Side-chain changes in a nanobody against a Popillia japonica Rho termination factor domain

This site on the Rho termination factor N-terminal domain from Popillia japonica poses a mixed chemical problem. Its helices expose aliphatic side chains and methionines right beside a glutamate, a glutamine and hydroxyl groups, with a loop at one edge. A binder has to cover the nonpolar surface without leaving those polar neighbours short of hydrogen-bond partners.

Target sequence: MVNSAIKNLKDGALSETIVVNYIGNYYMKGWITEDEMQIALARVIAIAAGEPDPADIIDYESMTLTELKALAKERGLSGYSSMSKSELIALLESGGETEE

Starting nanobody (VHH): QVQLVESGGGLVQAGGSLRLSCAASGFTISDNVIHWYRQAPGKEREWVAAIVVGFGFTHYADSVKGRFTISRDNAKNTVYLQMNSLKPEDTAVYYCNVKVAVDIPYDEDYWGQGTQVTVSS

In silico complex, binder last:
Amino acid sequence: MVNSAIKNLKDGALSETIVVNYIGNYYMKGWITEDEMQIALARVIAIAAGEPDPADIIDYESMTLTELKALAKERGLSGYSSMSKSELIALLESGGETEE
Amino acid sequence: QVQLVESGGGLVQAGGSLRLSCAASGFTISDNVIHWYRQAPGKEREWVAAIVVGFGFTHYADSVKGRFTISRDNAKNTVYLQMNSLKPEDTAVYYCNVKVAVDIPYDEDYWGQGTQVTVSS
């Protein structure tokens, strides 16, 4: 329900106002918790403002170098094995074709 | 007709505070999301914060979180941006914005004229 509404926002199929109303209604009906509504609304606001979707934001600084290298491998990136933590974070932040 | 009018800008010393107002007419803010943006000279417009007015849910850009607070007064059809601990980097023209649904799936963007905030060191 929430994910479908947010997909429709990203696709331009529904406006910010309509998606906010759907999410608010899910909460009022007890279908989602207050925390779930707040997370969803933060995502809607960011997307509508042209900001990165918070669900796509990873806190790379909280990860170890080993974890960051594993993530880079999972994403199919290369050249990271000798990188510092800061270099690797920069690579991960720049490495997606989905920045649009 | 939908209209947004910002006010409350001015010159303030670093560390100071200002409260901006966004007075709305032609629609009821309680059904809408009101955004604040800012634009410094020579820079791209930057999203600052938003409020889902009906739920009182607020969300902030990382650069202002903990320093800026959005509130609303439904009786005055007005949203406020309380700006504390101001830094020279906060110097910009501040705009409020609303997206009003027209026909599904369409909305229209409305912008105020902006209010200048200048933070001196």

All structures and binding effects described here were computed, and experiments might show something different. Residues are numbered sequentially along each chain, not by an antibody scheme.

In the starting design, the binder's CDR2 residues V52, F55, F57 and H59 covered the helical surface around target V20, M37, L41 and I45, with framework W47 alongside. Binder H35 in CDR1 hydrogen-bonded to target E16, and CDR3 lay along target A13 to I18. Each candidate was made from, and compared with, the best design so far, called the reference.

The first candidate, Y106F in CDR3, was predicted to bind about as well as the starting design and was not kept. The tyrosine had no steady target contact and the phenylalanine only grazed target S15, so the hydroxyl appeared to contribute little.

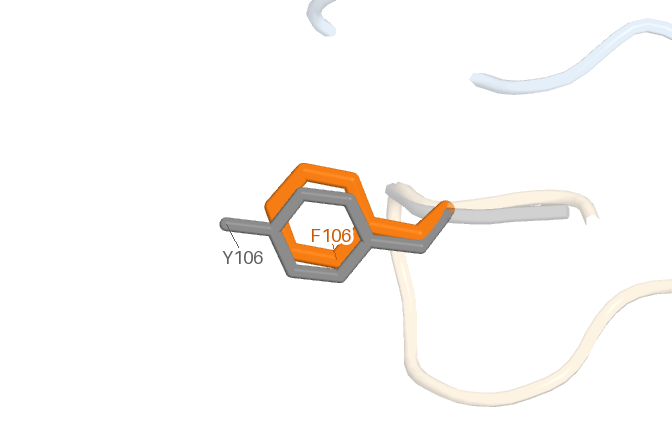
Y106F, with no target residue near enough to draw; close-ups show the old side chain in gray, the new one in orange and target residues in blue. Only one of the repeated predictions is pictured each time, with dashes for its possible hydrogen bonds; the description keeps to bonds found in a majority of the models.

V52L in CDR2 made a far poorer predicted binder. Valine had rested against target V20 and I45, whereas the leucine variant could not be placed reliably on the target. A longer side chain may not have fitted there, though no dependable structure was available to show it.

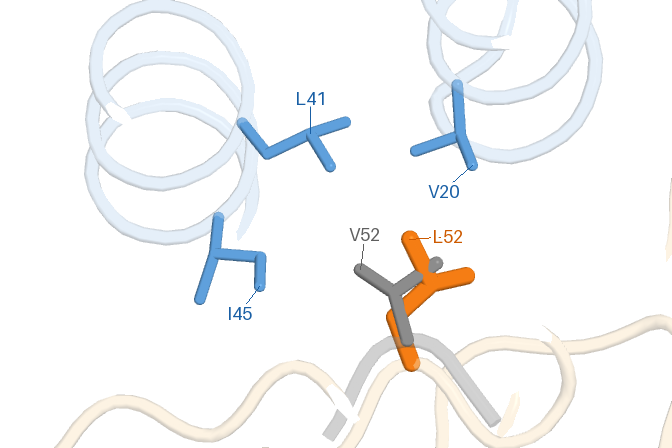
V52L with target V20, L41 and I45.

With P105A in CDR3, the modelled interaction got stronger, and this candidate became the reference. Alanine kept proline's contact with target A13, but neighbouring binder I104 moved from target I18 to L14 and gained a backbone-to-backbone hydrogen bond with target S15. Removing the proline ring plausibly freed the loop to make that bond. The gain came even though binder D107 now sat near the like charge of target E16.

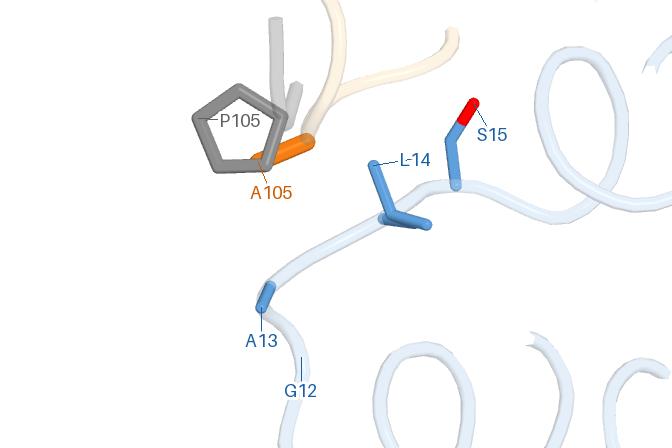
P105A beside target G12, A13, L14 and S15.

V52S+H59P, both in CDR2, was expected to reduce affinity greatly. Serine gave up valine's contact with target V20 and only brushed L41, while proline kept histidine's contact with target I45 but not A42. Binder W47 also left target E16's distant counterpart, E51. A polar group on a nonpolar patch or a proline constraining the backbone could each have done harm, and the pair did not separate them.

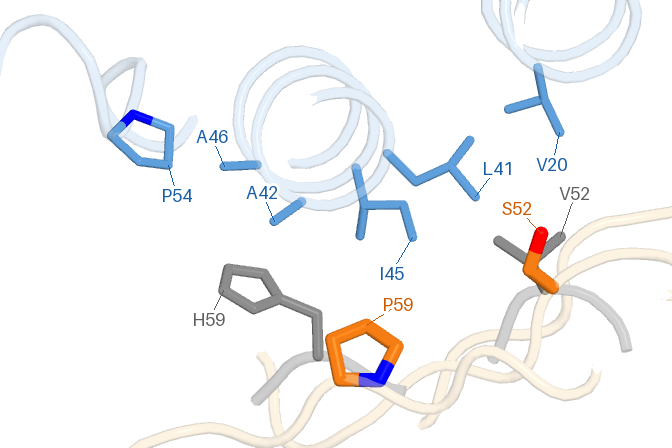
V52S+H59P with target V20, L41, A42, I45 and A46.

H35L+D107S, spanning CDR1 and CDR3, was predicted to bind far worse. In the reference, binder H35 hydrogen-bonded to target E16, and binder D107 bonded to target S15 and T17 and to the backbone of E16 and T17. The candidate gave no trustworthy binding geometry. Disruption of this polar network was a likely cause, but neither change was tested alone.

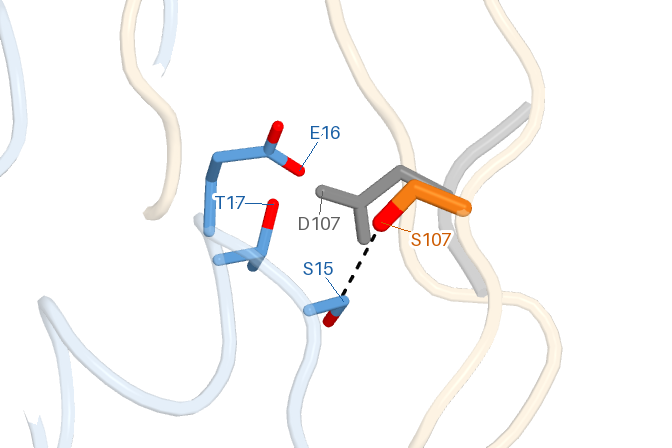
D107S with target S15, E16 and T17.

F57L+I104V left predicted binding about level, and the reference stood. In CDR2, leucine touched target M37 and Q38, where phenylalanine had spanned Q38, L41, A42 and I45. New contacts from binder V52 and H59 to target L41, and from binder V33 to target I45, may have compensated. In CDR3, valine lost the contact with target L14 but preserved the backbone bond to S15.

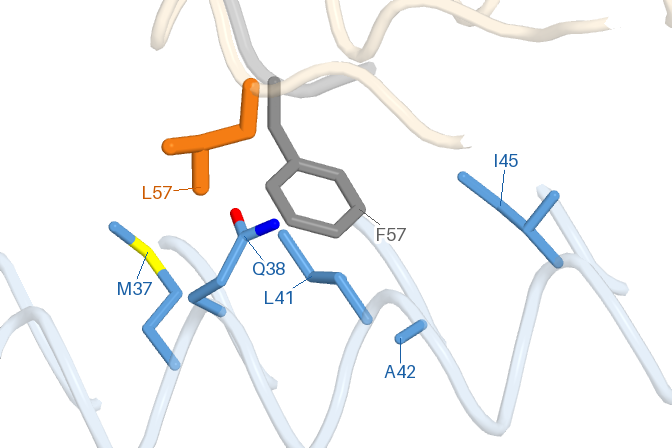
F57L among target M37, Q38, L41, A42 and I45.

Y106F, tried again with A105 in place, made no appreciable difference to the modelled interaction and was set aside. Both rings only skimmed target S15, consistent with a peripheral position.

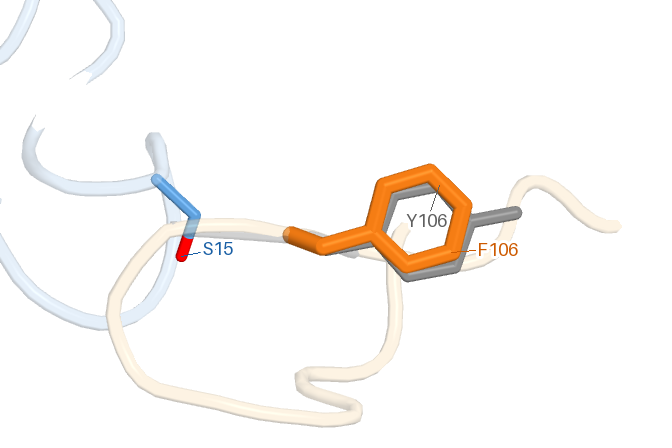
Y106F next to target S15.

F55Y in CDR2 gave a comparable predicted binder and was not adopted. Tyrosine added a hydrogen bond to the backbone of target G24 and stayed against G24 and M37, but lost phenylalanine's contacts with Y27 and M28. The polar gain and the packing loss may have roughly cancelled.

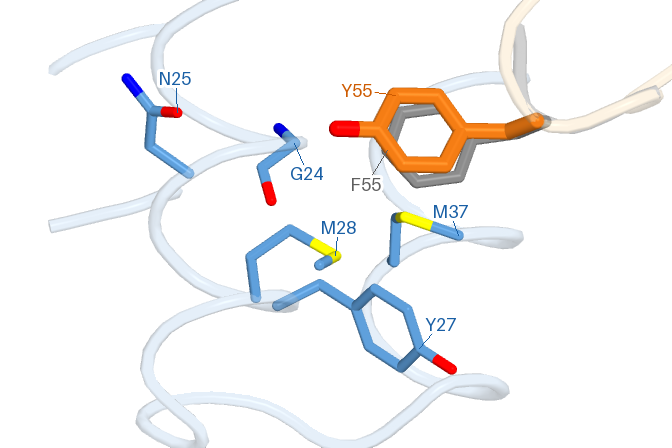
F55Y with target G24, N25, Y27, M28 and M37.

The modelled interaction got much weaker with V52P. Valine's contact with target V20 disappeared, and proline found no steady partner. Binder V53 took over at target V20, but binder F57 came away from target L41, A42 and I45, suggesting that proline had distorted CDR2 beyond its own position.

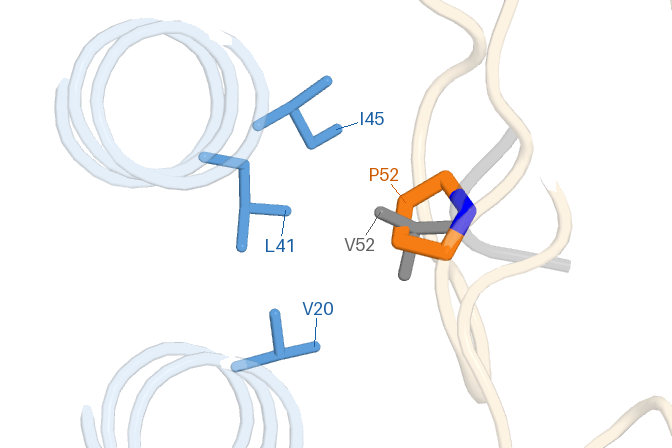
V52P with target V20, L41 and I45.

F55L+D107A was expected to leave affinity about the same, so neither change was carried forward. Leucine made only glancing contact with target G24, M37 and L41. Alanine lost all the aspartate's hydrogen bonds, but also removed a negative charge near target E16, against which binder H35 now packed. That relief may have offset the losses, although the contacts did not fully explain the result. Tolerance of D107A also cast suspicion on H35L in the earlier pair, without proving it responsible.

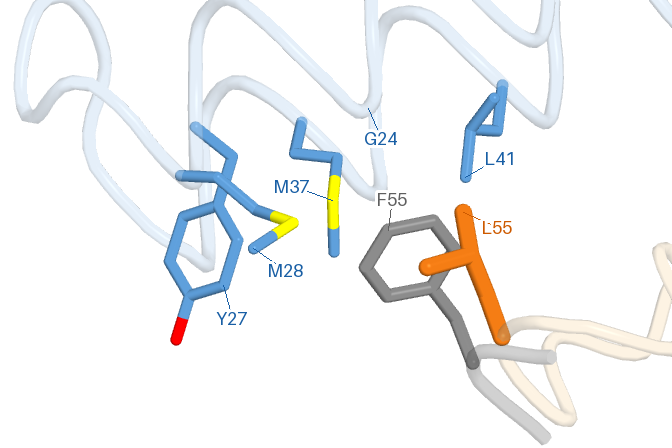
F55L with target G24, Y27, M28, M37 and L41.

V52F+A105V was a much poorer predicted binder. Phenylalanine reached target L41 and I45 as well as V20, yet binder F57 lost target A42 and I45, and binder W47 lost target E51. Valine at 105 met target A13 just as alanine had. The large ring probably displaced its neighbours, though a cost from A105V could not be excluded.

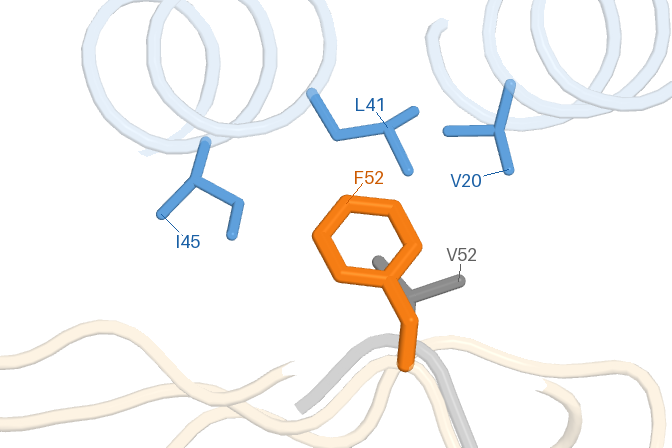
V52F with target V20, L41 and I45.

G54R+I104L was predicted to bind better and became the reference. In CDR2, arginine hydrogen-bonded to target N25, where glycine had made no steady contact. In CDR3, leucine retained the backbone bond to target S15 and lay against I18 instead of L14. Binder V52 also picked up target L41. The added polar reach, a better nonpolar fit or both could have accounted for the gain.

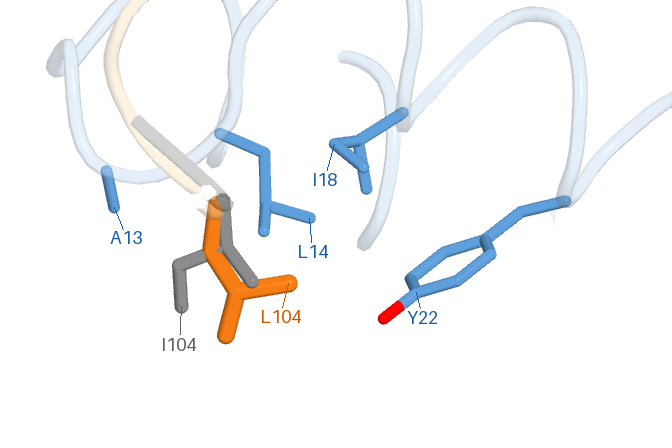
I104L among target A13, L14, I18 and Y22.

V52T was expected to reduce affinity. Threonine only brushed target L41 and I45, against which valine had packed, and binder K99 lost its backbone hydrogen bond to target T17. Since threonine nearly matches valine in shape, the result suggested that this position needed nonpolar character as well as the proper size.

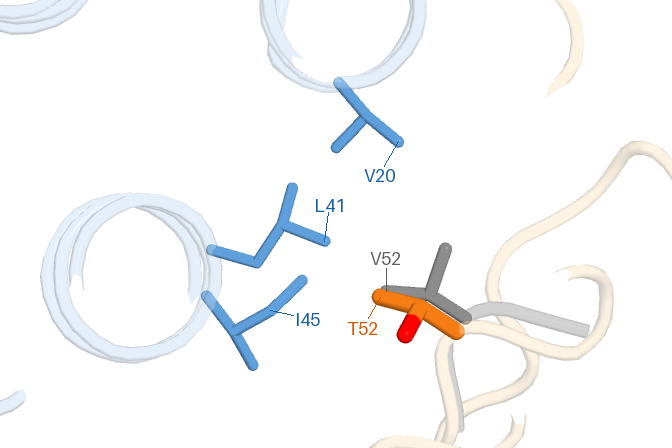
V52T with target V20, L41 and I45.

With V100Y+A105W in CDR3, the modelled interaction got weaker. Tyrosine lost valine's light touch on target T17, and tryptophan, for all its bulk, still packed only against target A13. Binder K99 gained target A48, but binder D107 lost its hydrogen bonds to target T17. One or both large rings may have pushed the loop out of position.

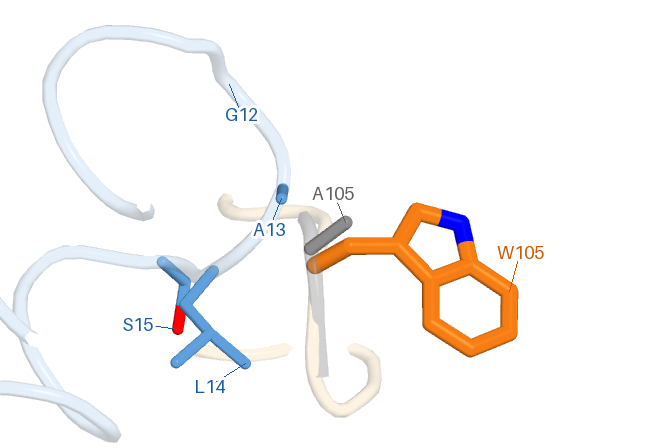
A105W beside target G12, A13, L14 and S15.

F57T in CDR2 produced a better predicted binder, which became the reference. Threonine gave up target I45 but stayed against Q38, L41 and A42, and it hydrogen-bonded to Q38. Binder F55 added a backbone hydrogen bond to the same glutamine and traded target M28 for L41, while binder H59 moved from target A42 to A46. The small polar side chain apparently let the loop satisfy the glutamine's amide, outweighing the loss of the bond between binder R54 and target N25.

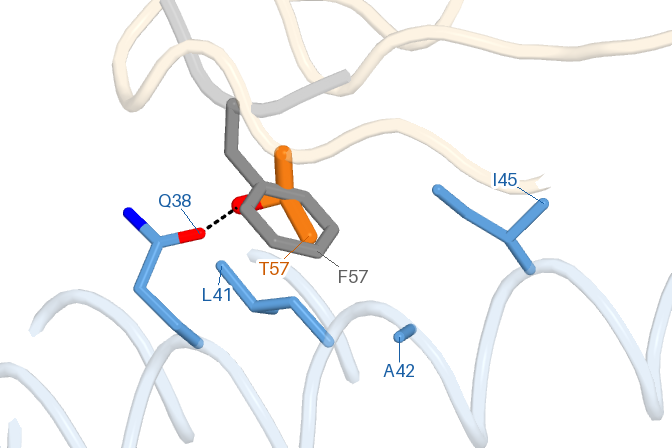
F57T with target Q38, L41, A42 and I45.

A105H was predicted to bind far worse. Alanine had sat lightly against the target loop from G12 to S15, whereas histidine made no steady contact and the binder shifted on the target. Binder V33 lost its packing against target E16, as did binder D107 against target S15. There was probably too little room for an imidazole in the original arrangement.

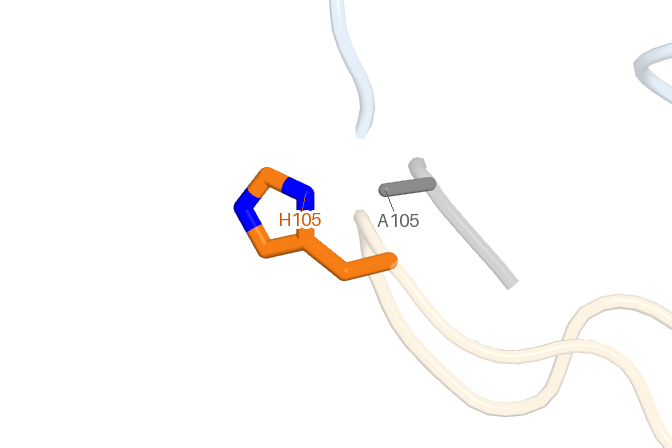
A105H, with the old binder laid onto the new pose and no target residue near enough to draw.

L104M had essentially no effect on expected affinity and was not kept. Methionine held the backbone bond with target S15 and touched L14 in addition to I18. The extra contact may have been offset by the cost of ordering a more flexible side chain.

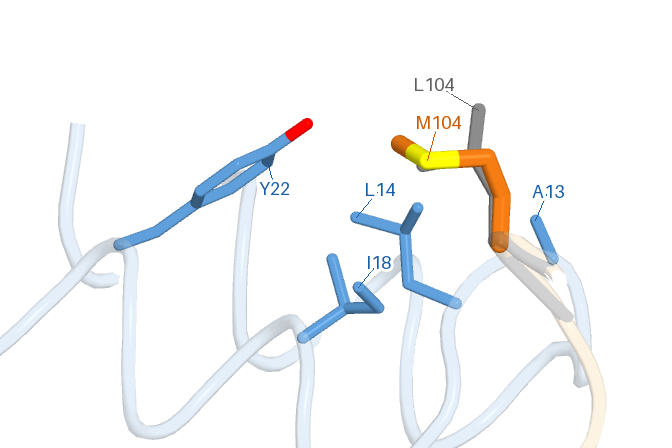
L104M among target A13, L14, I18 and Y22.

T58M in CDR2 was predicted to bind much like the reference, which stayed in place. Threonine had only grazed target A42, and methionine had no steady partner. Binder D107 lost its packing against target S15 at no evident cost.

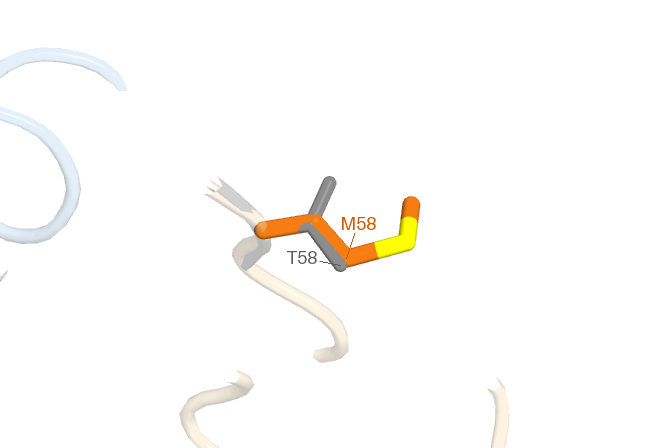
T58M, with no target residue near enough to draw.

The best design overall carried G54R+F57T+I104L+P105A. It was predicted to bind far better than the starting nanobody, and its interface was modelled with confidence.

Final sequence: QVQLVESGGGLVQAGGSLRLSCAASGFTISDNVIHWYRQAPGKEREWVAAIVVRFGTTHYADSVKGRFTISRDNAKNTVYLQMNSLKPEDTAVYYCNVKVAVDLAYDEDYWGQGTQVTVSS

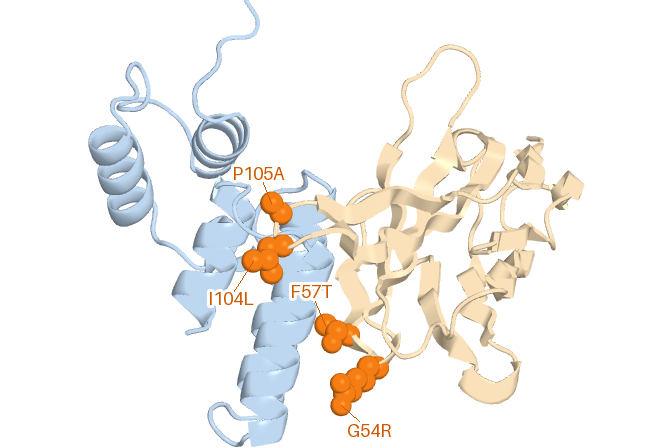
The final complex, with the target in pale blue, the binder in pale orange and the side chains that differ from the start as orange spheres.

On the helical surface, the predictions favored compact nonpolar packing with hydrogen bonds at its edge. Binder position 52, facing target V20, L41 and I45, did best as valine: every candidate with a larger, polar or proline residue there fared worse. Threonine at binder 57 suited target Q38 better than phenylalanine did. Binder F55 covered the patch around target G24 and M37, with tyrosine tolerated, as was leucine in a pair. Binder W47, A50 and H59 completed the cover of target I45, though none was varied alone.

Along the target loop, the predictions favored a backbone hydrogen bond from binder 104 to target S15, with leucine or a similar nonpolar side chain there and a small alanine at 105. Proline and histidine at 105 were poorer, as were the pairs containing valine or tryptophan. Binder H35 appeared worth preserving as the partner of target E16, whereas D107 was replaceable in one pair despite its hydrogen bonds, and the value of R54 alone remained unresolved. The changes tried at binder 58 and 106 mattered little. Above all, the predictions argued against bulk at 52 and 105, polarity at 52, and proline in CDR2.